Client: What are we starting from?

Consultant: The target is a phospholipase/carboxylesterase/thioesterase domain-containing protein from a Hydrogenedentes bacterium, possibly just one domain of it.

Client: Here is the target sequence: MIEEVDNDDQIQINRMPIQFSSYHSVQIPNGDYPDPPALIIATHGYGQSCKGFIKHFAPFRDKNILVVAPQGMNQFYWKNGRPGFSWMTRYMREYTITDNLDYMMQLYENIKEEYGFDSEKVFLLGFSQGVAMAFRFASSGHIKPRGVIACGGDLPPDTNEKLDSLEPYPVLVVHGTKDKTVVQQKGEECIEALTKHNFSVEKHFHNEGHEIPDDTVTVIGDWIEKQLSG

And the 75-residue minibinder: DDDDDYQELLNEELDPKEAVEFARIFNSTVLVDDDALDAGLAALLASGRKITPSDVMSFLYHLADGSSAEDFLAR

Predicted structure:
């Protein structure tokens, strides 16, 4: 279906949906479990890739957890020519956000069919730019999240504006105290906003920079297991 | 390693042209107004300080909060 999205006197710009491939990585639990796994959907930061990002979660192979890392559809090139991926662009930005969300929704359903997981045990984890996408997907109404892990990022304004209309979900806010890319105050503001709107929020501020340290992955895993026990 | 060369990419010094290009690309994330972005970048570049992608990202978040370039540069 063709949709007009802009009209600049005598020139129309139209949008038409197309088939376009995007990519994702999957980490399957080691061993056999009697119950379907929990699911983590992990959204990488600006300029990262699904392959690189999923490596953080290698320790979760020994848990009954399926990890899926979608890759942002919007490719660019770093200065050195390496591909990087983003969840949004300036050109028709809102459409790029919704296109990535639609991709994540389709991926969720395909992963359920191909691998199986417990739909009552779905977590969103985001890093940096990916925190916005984790919150957007968790608040989309497509799923009922068991929790959200926000690492080194910001609560996006569009989610912040609708917090009163959402059924609260547990959130773990992770942030580096030495983060010079996204200052720690952004994590503090995220905690404050969510707490004000009756979300259950836990804080883990580590002593590193703009990253997910290995010992933080252990904390994340412990937090997830706590949510699953309740 | 975490993300191969991700930390190296974030901390690699940019020349003024590269910093402007990166800022405009990254502004898809933060949405600083174009006039504020242009004015802010001019001030950042005039400061003569070393500029990395990490610095540009932090700067854009600072501007998006409605704070001035002068306040950022005073840090």
């Amino acid at each position: 279906m063709i949709e007009e999205v802009d009209n600049d006197d005598q020139i129309q710009i139209n949008r038409m949906p197309i088939q376009f491939s995007s990519y994702h990585s999957v980490q399957i639990p080691n061993g056999d479990y009697p119950d379907p796994p929990a699911l983590i959907i992990a959204t990488h930061g600006y300029g990262q890739s699904c392959k690189g990002f999923i490596k953080h979660f290698a320790p979760f192979r020994d848990k009954n957890i399926l990890v899926v890392a979608p890759q942002g559809m919007n490719q660019f090139y770093w200065k050195n020519g390496r591909p990087g991926f983003s969840w949004m662009t300036r050109y028709m930005r809102e459409y790029t956000i919704t296109d990535n969300l639609d991709y994540m929704m389709q991926l969720y359903e395909n992963i359920k069919e191909e691998y199986g997981f417990d739909s009552e045990k779905v977590f969103l984890l985001g890093f940096s730019q990916g925190v916005a996408m984790a919150f957007r997907f968790a608040s989309s109404g497509h799923i009922k999240p068991r929790g959200v892990i926000a690492c080194g990022g910001d609560l996006p304004p569009d989610t912040n504006e609708k917090l009163d209309s959402l059924e609260p979900y547990p959130v773990l806010v992770v942030h580096g105290t030495k983060d010079k890319t996204v200052v720690q105050q952004k994590g503090e503001e995220c905690i404050e906003a969510l707490t004000k709107h009756n979300f259950s929020v836990e804080k883990h501020f580590h002593n590193e920079g703009h990253e997910i340290p290995d010992d933080t992955v252990t904390v994340i895993g412990d937090w997830i297991e706590k949510q699953l026990s309740g | 390693d975490d993300d191969d060369d991700y930390q190296e990419l974030l901390n690699e010094e940019l020349d003024p042209k590269e910093a402007v290009e990166f800022a405009r690309i990254f502004n898809s994330t933060v949405l600083v107004d174009d006039d504020a972005l242009d004015a802010g970048l001019a001030a950042l570049l005039a400061s003569g300080r070393k500029i990395t992608p990490s610095d540009v990202m932090s700067f854009l978040y600072h501007l998006a909060d409605g704070s001035s370039a002068e306040d950022f540069l005073a840090r």

How does it sit?

Consultant: The binder's first two helices lay Y6, L9, F22 and F26 against a target patch that includes Y46, W78 and F127. Its fourth helix covers the target's T181 and V182, while its acidic residues pair with the target's K79, R82, R90 and K186. All structures and outcomes here come from prediction rather than measurement, so real binding may differ.

Client: What verdict would you give L to E at position 9, where the binder's leucine rests against the target's W78?

Consultant: Unfavourable; predicted binding goes down. E9 hydrogen-bonds to W78 and forms a salt bridge with the target's R82, but the binder's E12 loses its bridge to K79. A charge probably suits this aromatic surface less than leucine does.

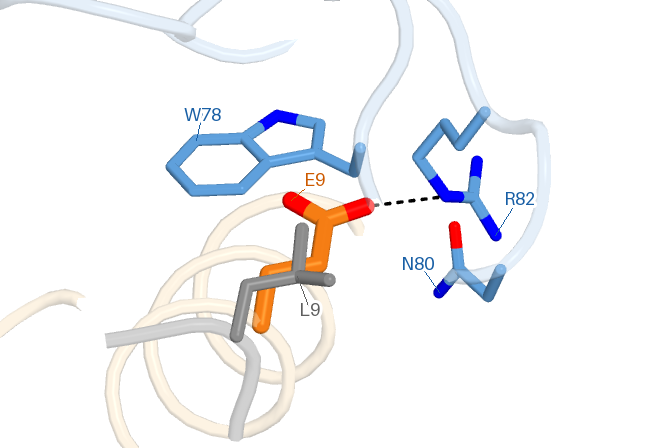
L to E at position 9 near the target's W78, N80 and R82, with the old side chain gray, the new one orange and target residues blue. Only one of the repeated predictions is pictured each time, with dashes for its possible hydrogen bonds; some don't hold up in repeat predictions, and the text doesn't count them.

Client: Rate R to Y at position 24, in the second helix. The arginine only grazes the target's R90.

Consultant: Harmful, most likely, by the prediction. The tyrosine lies against R90, but the binder's S28 loses its hydrogen bond to the target's M88 backbone. The ring may unsettle that nearby loop.

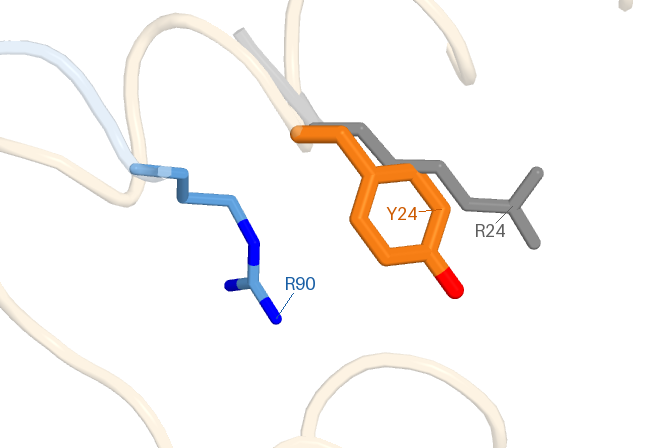
R to Y at position 24, beside the target's R90.

Client: Evaluate A to E at position 36, a third-helix residue with no lasting target contact.

Consultant: No discernible effect on predicted affinity. The glutamate finds no partner either, and the binder's T29 easing away from the target's Q129 seems to cost little.

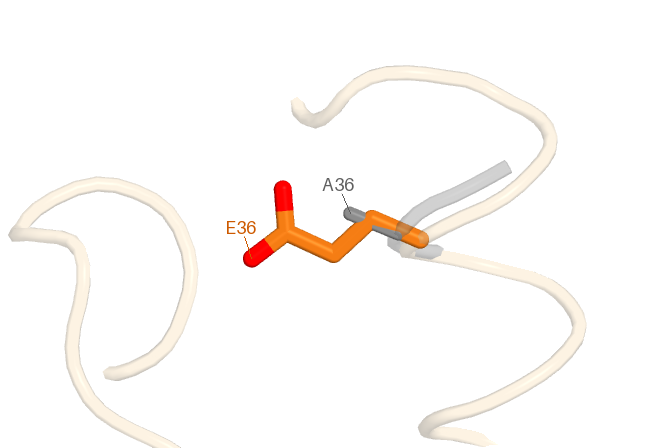
A to E at position 36, with no target residue near enough to draw.

Client: And L to Q at position 31? That loop leucine leans on the target's R93.

Consultant: Neutral; computed binding is flat. Glutamine keeps the contact and adds a hydrogen bond to R93, perhaps offset by contacts lost between the binder's E13 and T29 and the target's K79 and Q129.

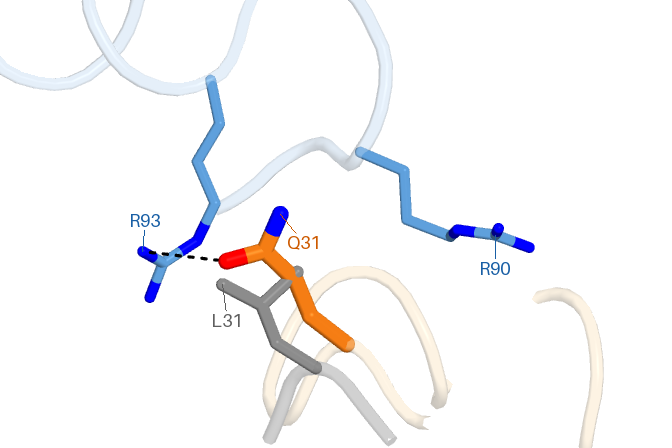
L to Q at position 31, with the target's R90 and R93.

Client: How do you rate S to I at position 54, whose hydroxyl hydrogen-bonds to the target's T181?

Consultant: Probably harmful to modelled binding. Isoleucine cannot make that bond and hardly reaches T181. Despite some new contacts elsewhere, the binder's Y6 leaves the target's F127 and its Q7 lets go of H210. A small polar side chain seems to fit better.

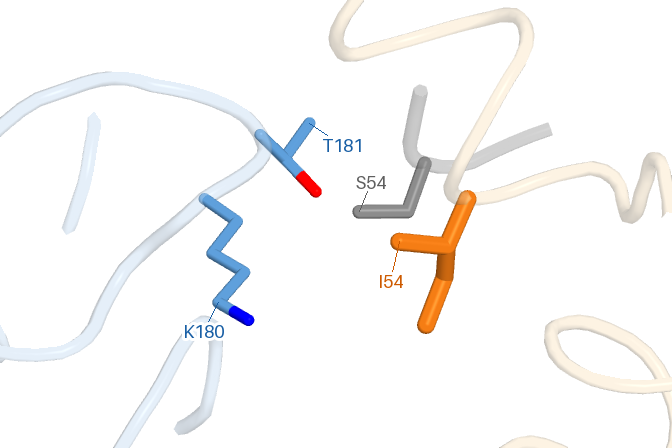
S to I at position 54, with the target's K180 and T181.

Client: What does N to L at position 27 do to affinity? This loop asparagine just brushes the target's R90.

Consultant: Predicted affinity decreases. Leucine settles against R90 and no contact is lost, so the contacts leave the drop unexplained. The baseline is still the starting design.

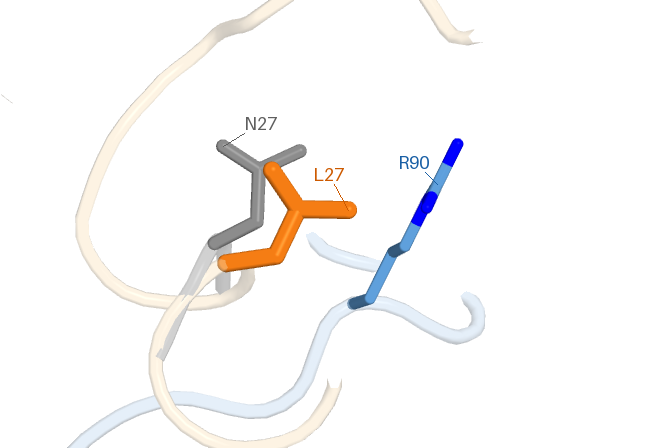
N to L at position 27, next to the target's R90.

Client: Your verdict on Y to W at position 6? The tyrosine sits among the target's Q48, W78 and F127.

Consultant: Favourable; expected binding goes up. Tryptophan keeps Q48 and F127 and hydrogen-bonds to the target's Y46 backbone, though the W78 contact fades. Farther off, the binder's Y61 reaches the target's D154. A larger ring with an NH donor plausibly suits this site, and the variant becomes the baseline.

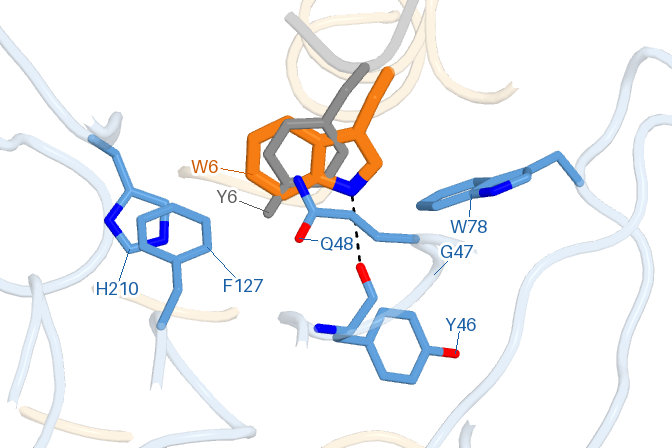
Y to W at position 6, among the target's Y46, G47, Q48, W78, F127 and H210.

Client: Rate D to L at position 5. In this baseline, the aspartate hydrogen-bonds to the target's N80 and forms a salt bridge with R82.

Consultant: Very harmful, the prediction suggests. Leucine still touches R82 but can make neither polar link. The binder's D3 also loses its hold on the target's Q48 and S49, so the acidic N-terminal segment appears to shift.

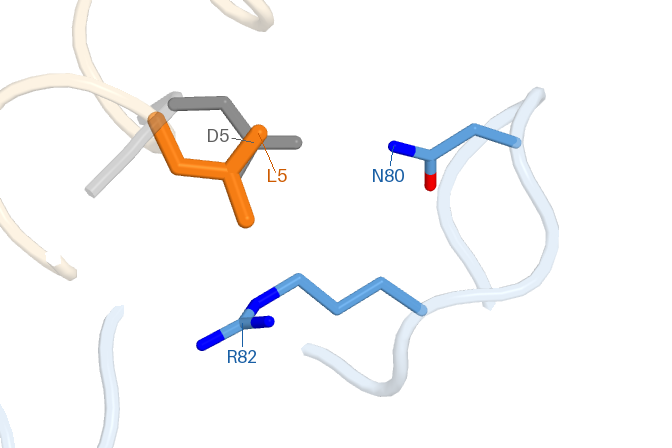
D to L at position 5, with the target's N80 and R82.

Client: Evaluate D to Q at position 3. The aspartate touches the target's Q48, S49 and G52, hydrogen-bonding to both the side chain and backbone of S49.

Consultant: Computed affinity decreases. Glutamine bonds to the target's Q48 and H56 instead, and the binder's D5 loses its bond to N80. The short carboxylate probably fits S49 in a way a longer amide cannot.

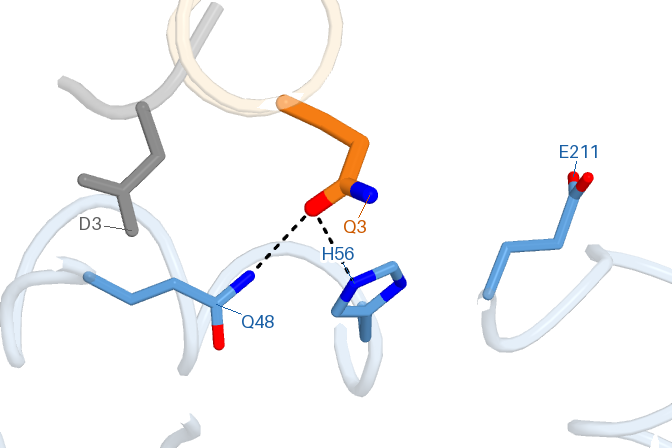
D to Q at position 3, the old binder overlaid on the new pose, with the target's Q48, H56 and E211.

Client: What about F to M at position 22, where the ring meets the target's Y46?

Consultant: Neutral; predicted binding holds level. Methionine covers Y46 too, and the binder's P53 gains contact with the target's W78. A flexible hydrophobic chain can apparently stand in for the ring, but the baseline keeps F22.

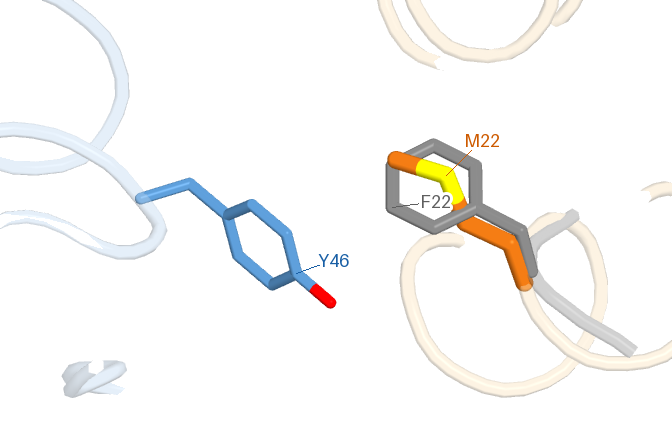
F to M at position 22, against the target's Y46.

Client: How would you rate L to I at position 9, back at the leucine on the target's W78?

Consultant: Most likely very harmful to predicted binding. Isoleucine still meets W78, yet the binder's D3 comes away from the target's Q48 and S49. Branching nearer the backbone may disturb the first helix. Taken with the glutamate result, this suggests that leucine's shape matters as well as its hydrophobicity.

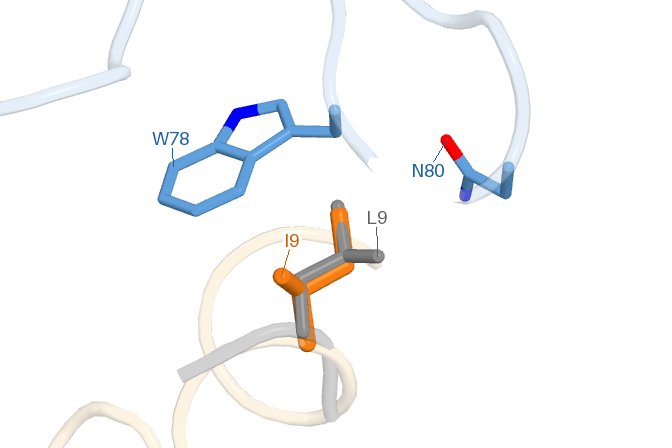
L to I at position 9, with the target's W78 and N80.

Client: Evaluate two mutations together: D to E at position 5 and W to Y at position 6. D5 engages the target's N80 and R82, and W6 its Q48, F127 and Y46 backbone.

Consultant: Modelled affinity decreases sharply. E5 keeps the R82 salt bridge without the N80 bond, Y6 lacks the Y46 bond, and the binder's D3 again releases Q48 and S49. Undoing the tryptophan probably contributes, but this variant cannot apportion the loss.

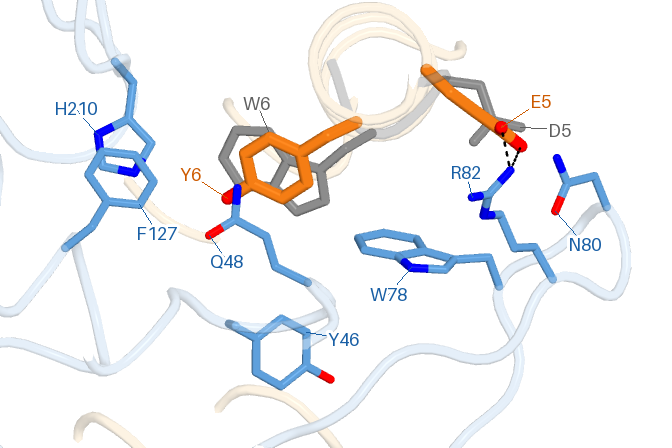
D to E at position 5 and W to Y at position 6, with the target's Y46, Q48, W78, N80, R82, F127 and H210.

Client: What is the verdict on D to S at position 1? The aspartate makes only glancing contact with the target's R82.

Consultant: Strongly unfavourable; predicted binding falls a long way. Serine has no stable contact, and the binder's D3 trades the target's Q48 and S49 for H56. The terminal charge may help position the segment, though its own slight contact hardly explains such a drop.

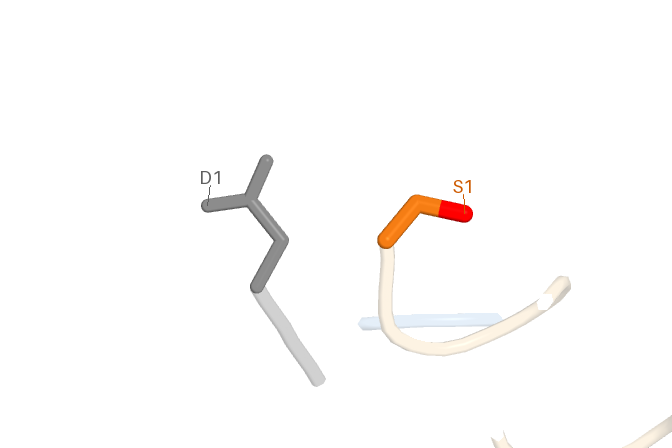
D to S at position 1, the old binder overlaid on the new pose, with no target residue near enough to draw.

Client: Rate D to T at position 65. The aspartate pairs with the target's K186 but also lies near its acidic E189.

Consultant: Most likely neutral in the model. Threonine only skims the target's Q185, K186 and E189. Losing an attraction and a repulsion together may roughly cancel out. D65 stays.

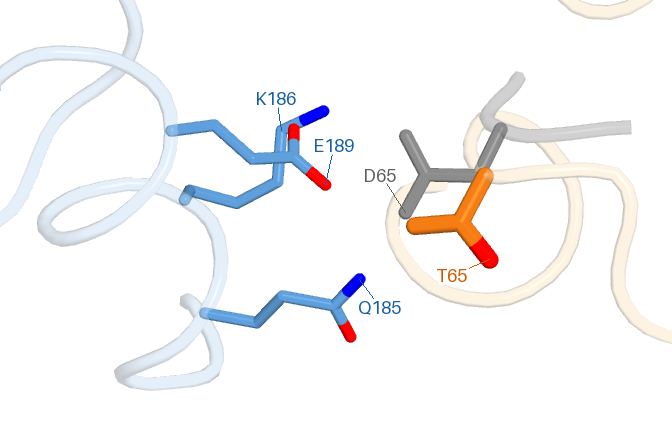
D to T at position 65, with the target's Q185, K186 and E189.

Client: How does affinity respond to I to R at position 25 plus L to I at position 73? In this baseline, I25 scarcely reaches the target's Y46, and L73 has no persistent contact.

Consultant: Predicted affinity increases. R25 hydrogen-bonds to Y46 and lies against the target's F76, while the binder's F22 regains W78. I73 remains off the interface. Arginine's reach is a plausible explanation, but neither mutation appears alone, so the credit stays with the pair. Both join the baseline.

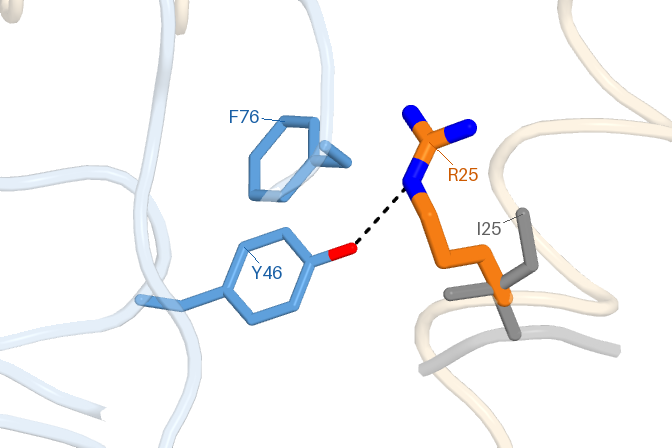
I to R at position 25, with the target's Y46 and F76.

Client: What verdict does L to E at position 9 get on this baseline, where the leucine touches the target's W78 and N80?

Consultant: Unfavourable; computed binding goes down. Glutamate again bonds to W78 and pairs with R82, but the binder's D5 and R25 lose their hydrogen bonds to the target's N80 and Y46. The added charge may compete with D5, which already uses R82.

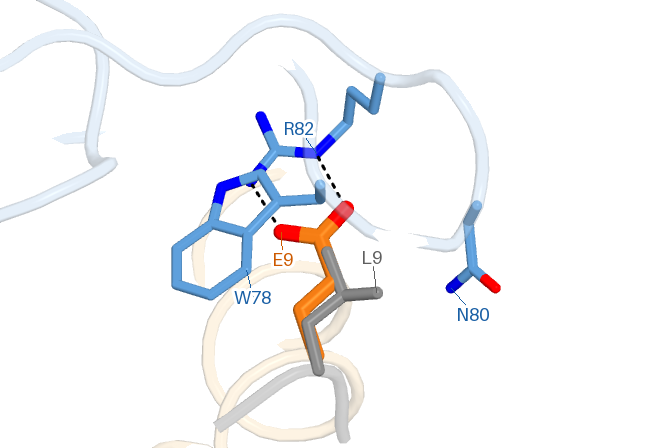
L to E at position 9 in the updated baseline, with the target's W78, N80 and R82.

Client: Rate L to M at position 31, the leucine beside the target's R93.

Consultant: Neutral, most likely, as predicted. Methionine keeps that contact, while the binder's R25 goes from hydrogen-bonding with the target's Y46 to simply touching it. With glutamine also neutral, this position seems tolerant. L31 remains.

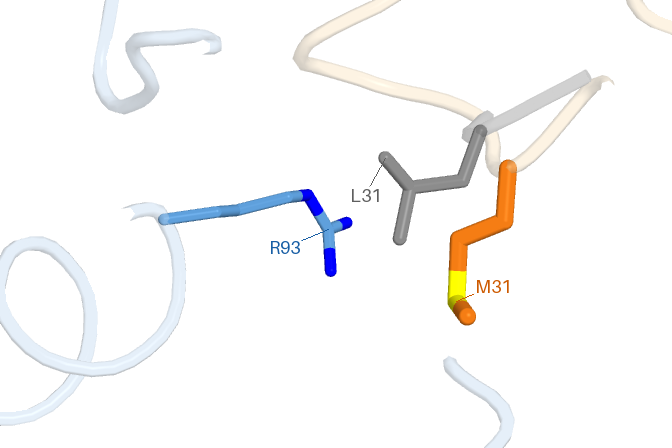
L to M at position 31, beside the target's R93.

Client: Evaluate S to G at position 28. The serine touches the target's M88, T89 and R90, hydrogen-bonds to the M88 backbone, and bonds to R93 through its own backbone.

Consultant: Expected affinity increases. Glycine keeps only the R93 bond, but its neighbours close in: the binder's N27 makes a backbone-to-backbone bond with the target's R90, L31 meets R90, and T29 nestles against Q129, though it gives up a bond to R93. Glycine's flexibility probably lets the loop seat better. This becomes the baseline.

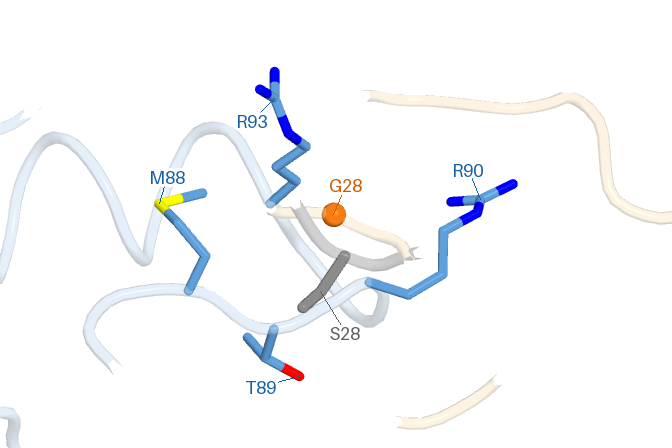
S to G at position 28, with the target's M88, T89, R90 and R93.

Client: Which design comes out best overall?

Consultant: That one. It carries Y to W at position 6, I to R at position 25, S to G at position 28 and L to I at position 73. It is predicted to bind far better than the start, with a confidently modelled interface.

Its sequence is: DDDDDWQELLNEELDPKEAVEFARRFNGTVLVDDDALDAGLAALLASGRKITPSDVMSFLYHLADGSSAEDFIAR

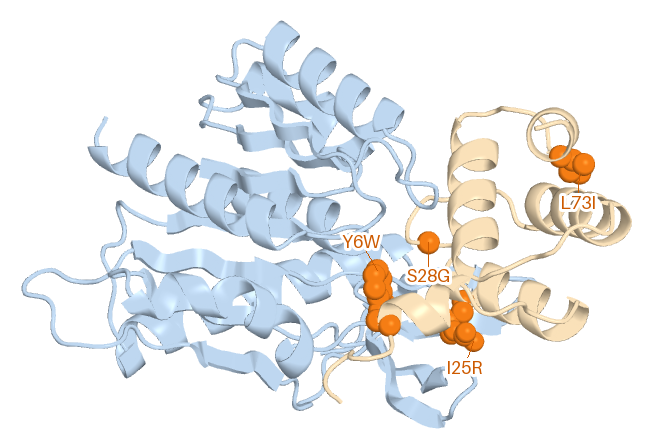
The final complex, with the target pale blue, the binder pale orange and the side chains that differ from the start as orange spheres.

Client: So what does this target want from a binder?

Consultant: The predictions favour aspartates at binder positions 1, 3 and 5, along the target's S49, N80 and R82. D3's bonds to S49 disappear in every variant with a large drop. On the target's aromatic patch, they favour tryptophan at 6, leucine at 9, and phenylalanine or methionine at 22. Arginine at 25 reaches the target's Y46 and F76, though its support comes from a paired change. They also favour glycine at 28, letting the loop meet R90 and R93, and a small polar serine at 54 for T181. Binder positions 31, 36 and 65 tolerate the substitutions tried.

They argue against removing the N-terminal charges, putting glutamate or isoleucine at 9 or isoleucine at 54, and adding tyrosine at 24 or leucine at 27 beside the target's R90. An extra contact is no guarantee of better predicted binding, especially when neighbouring residues lose theirs.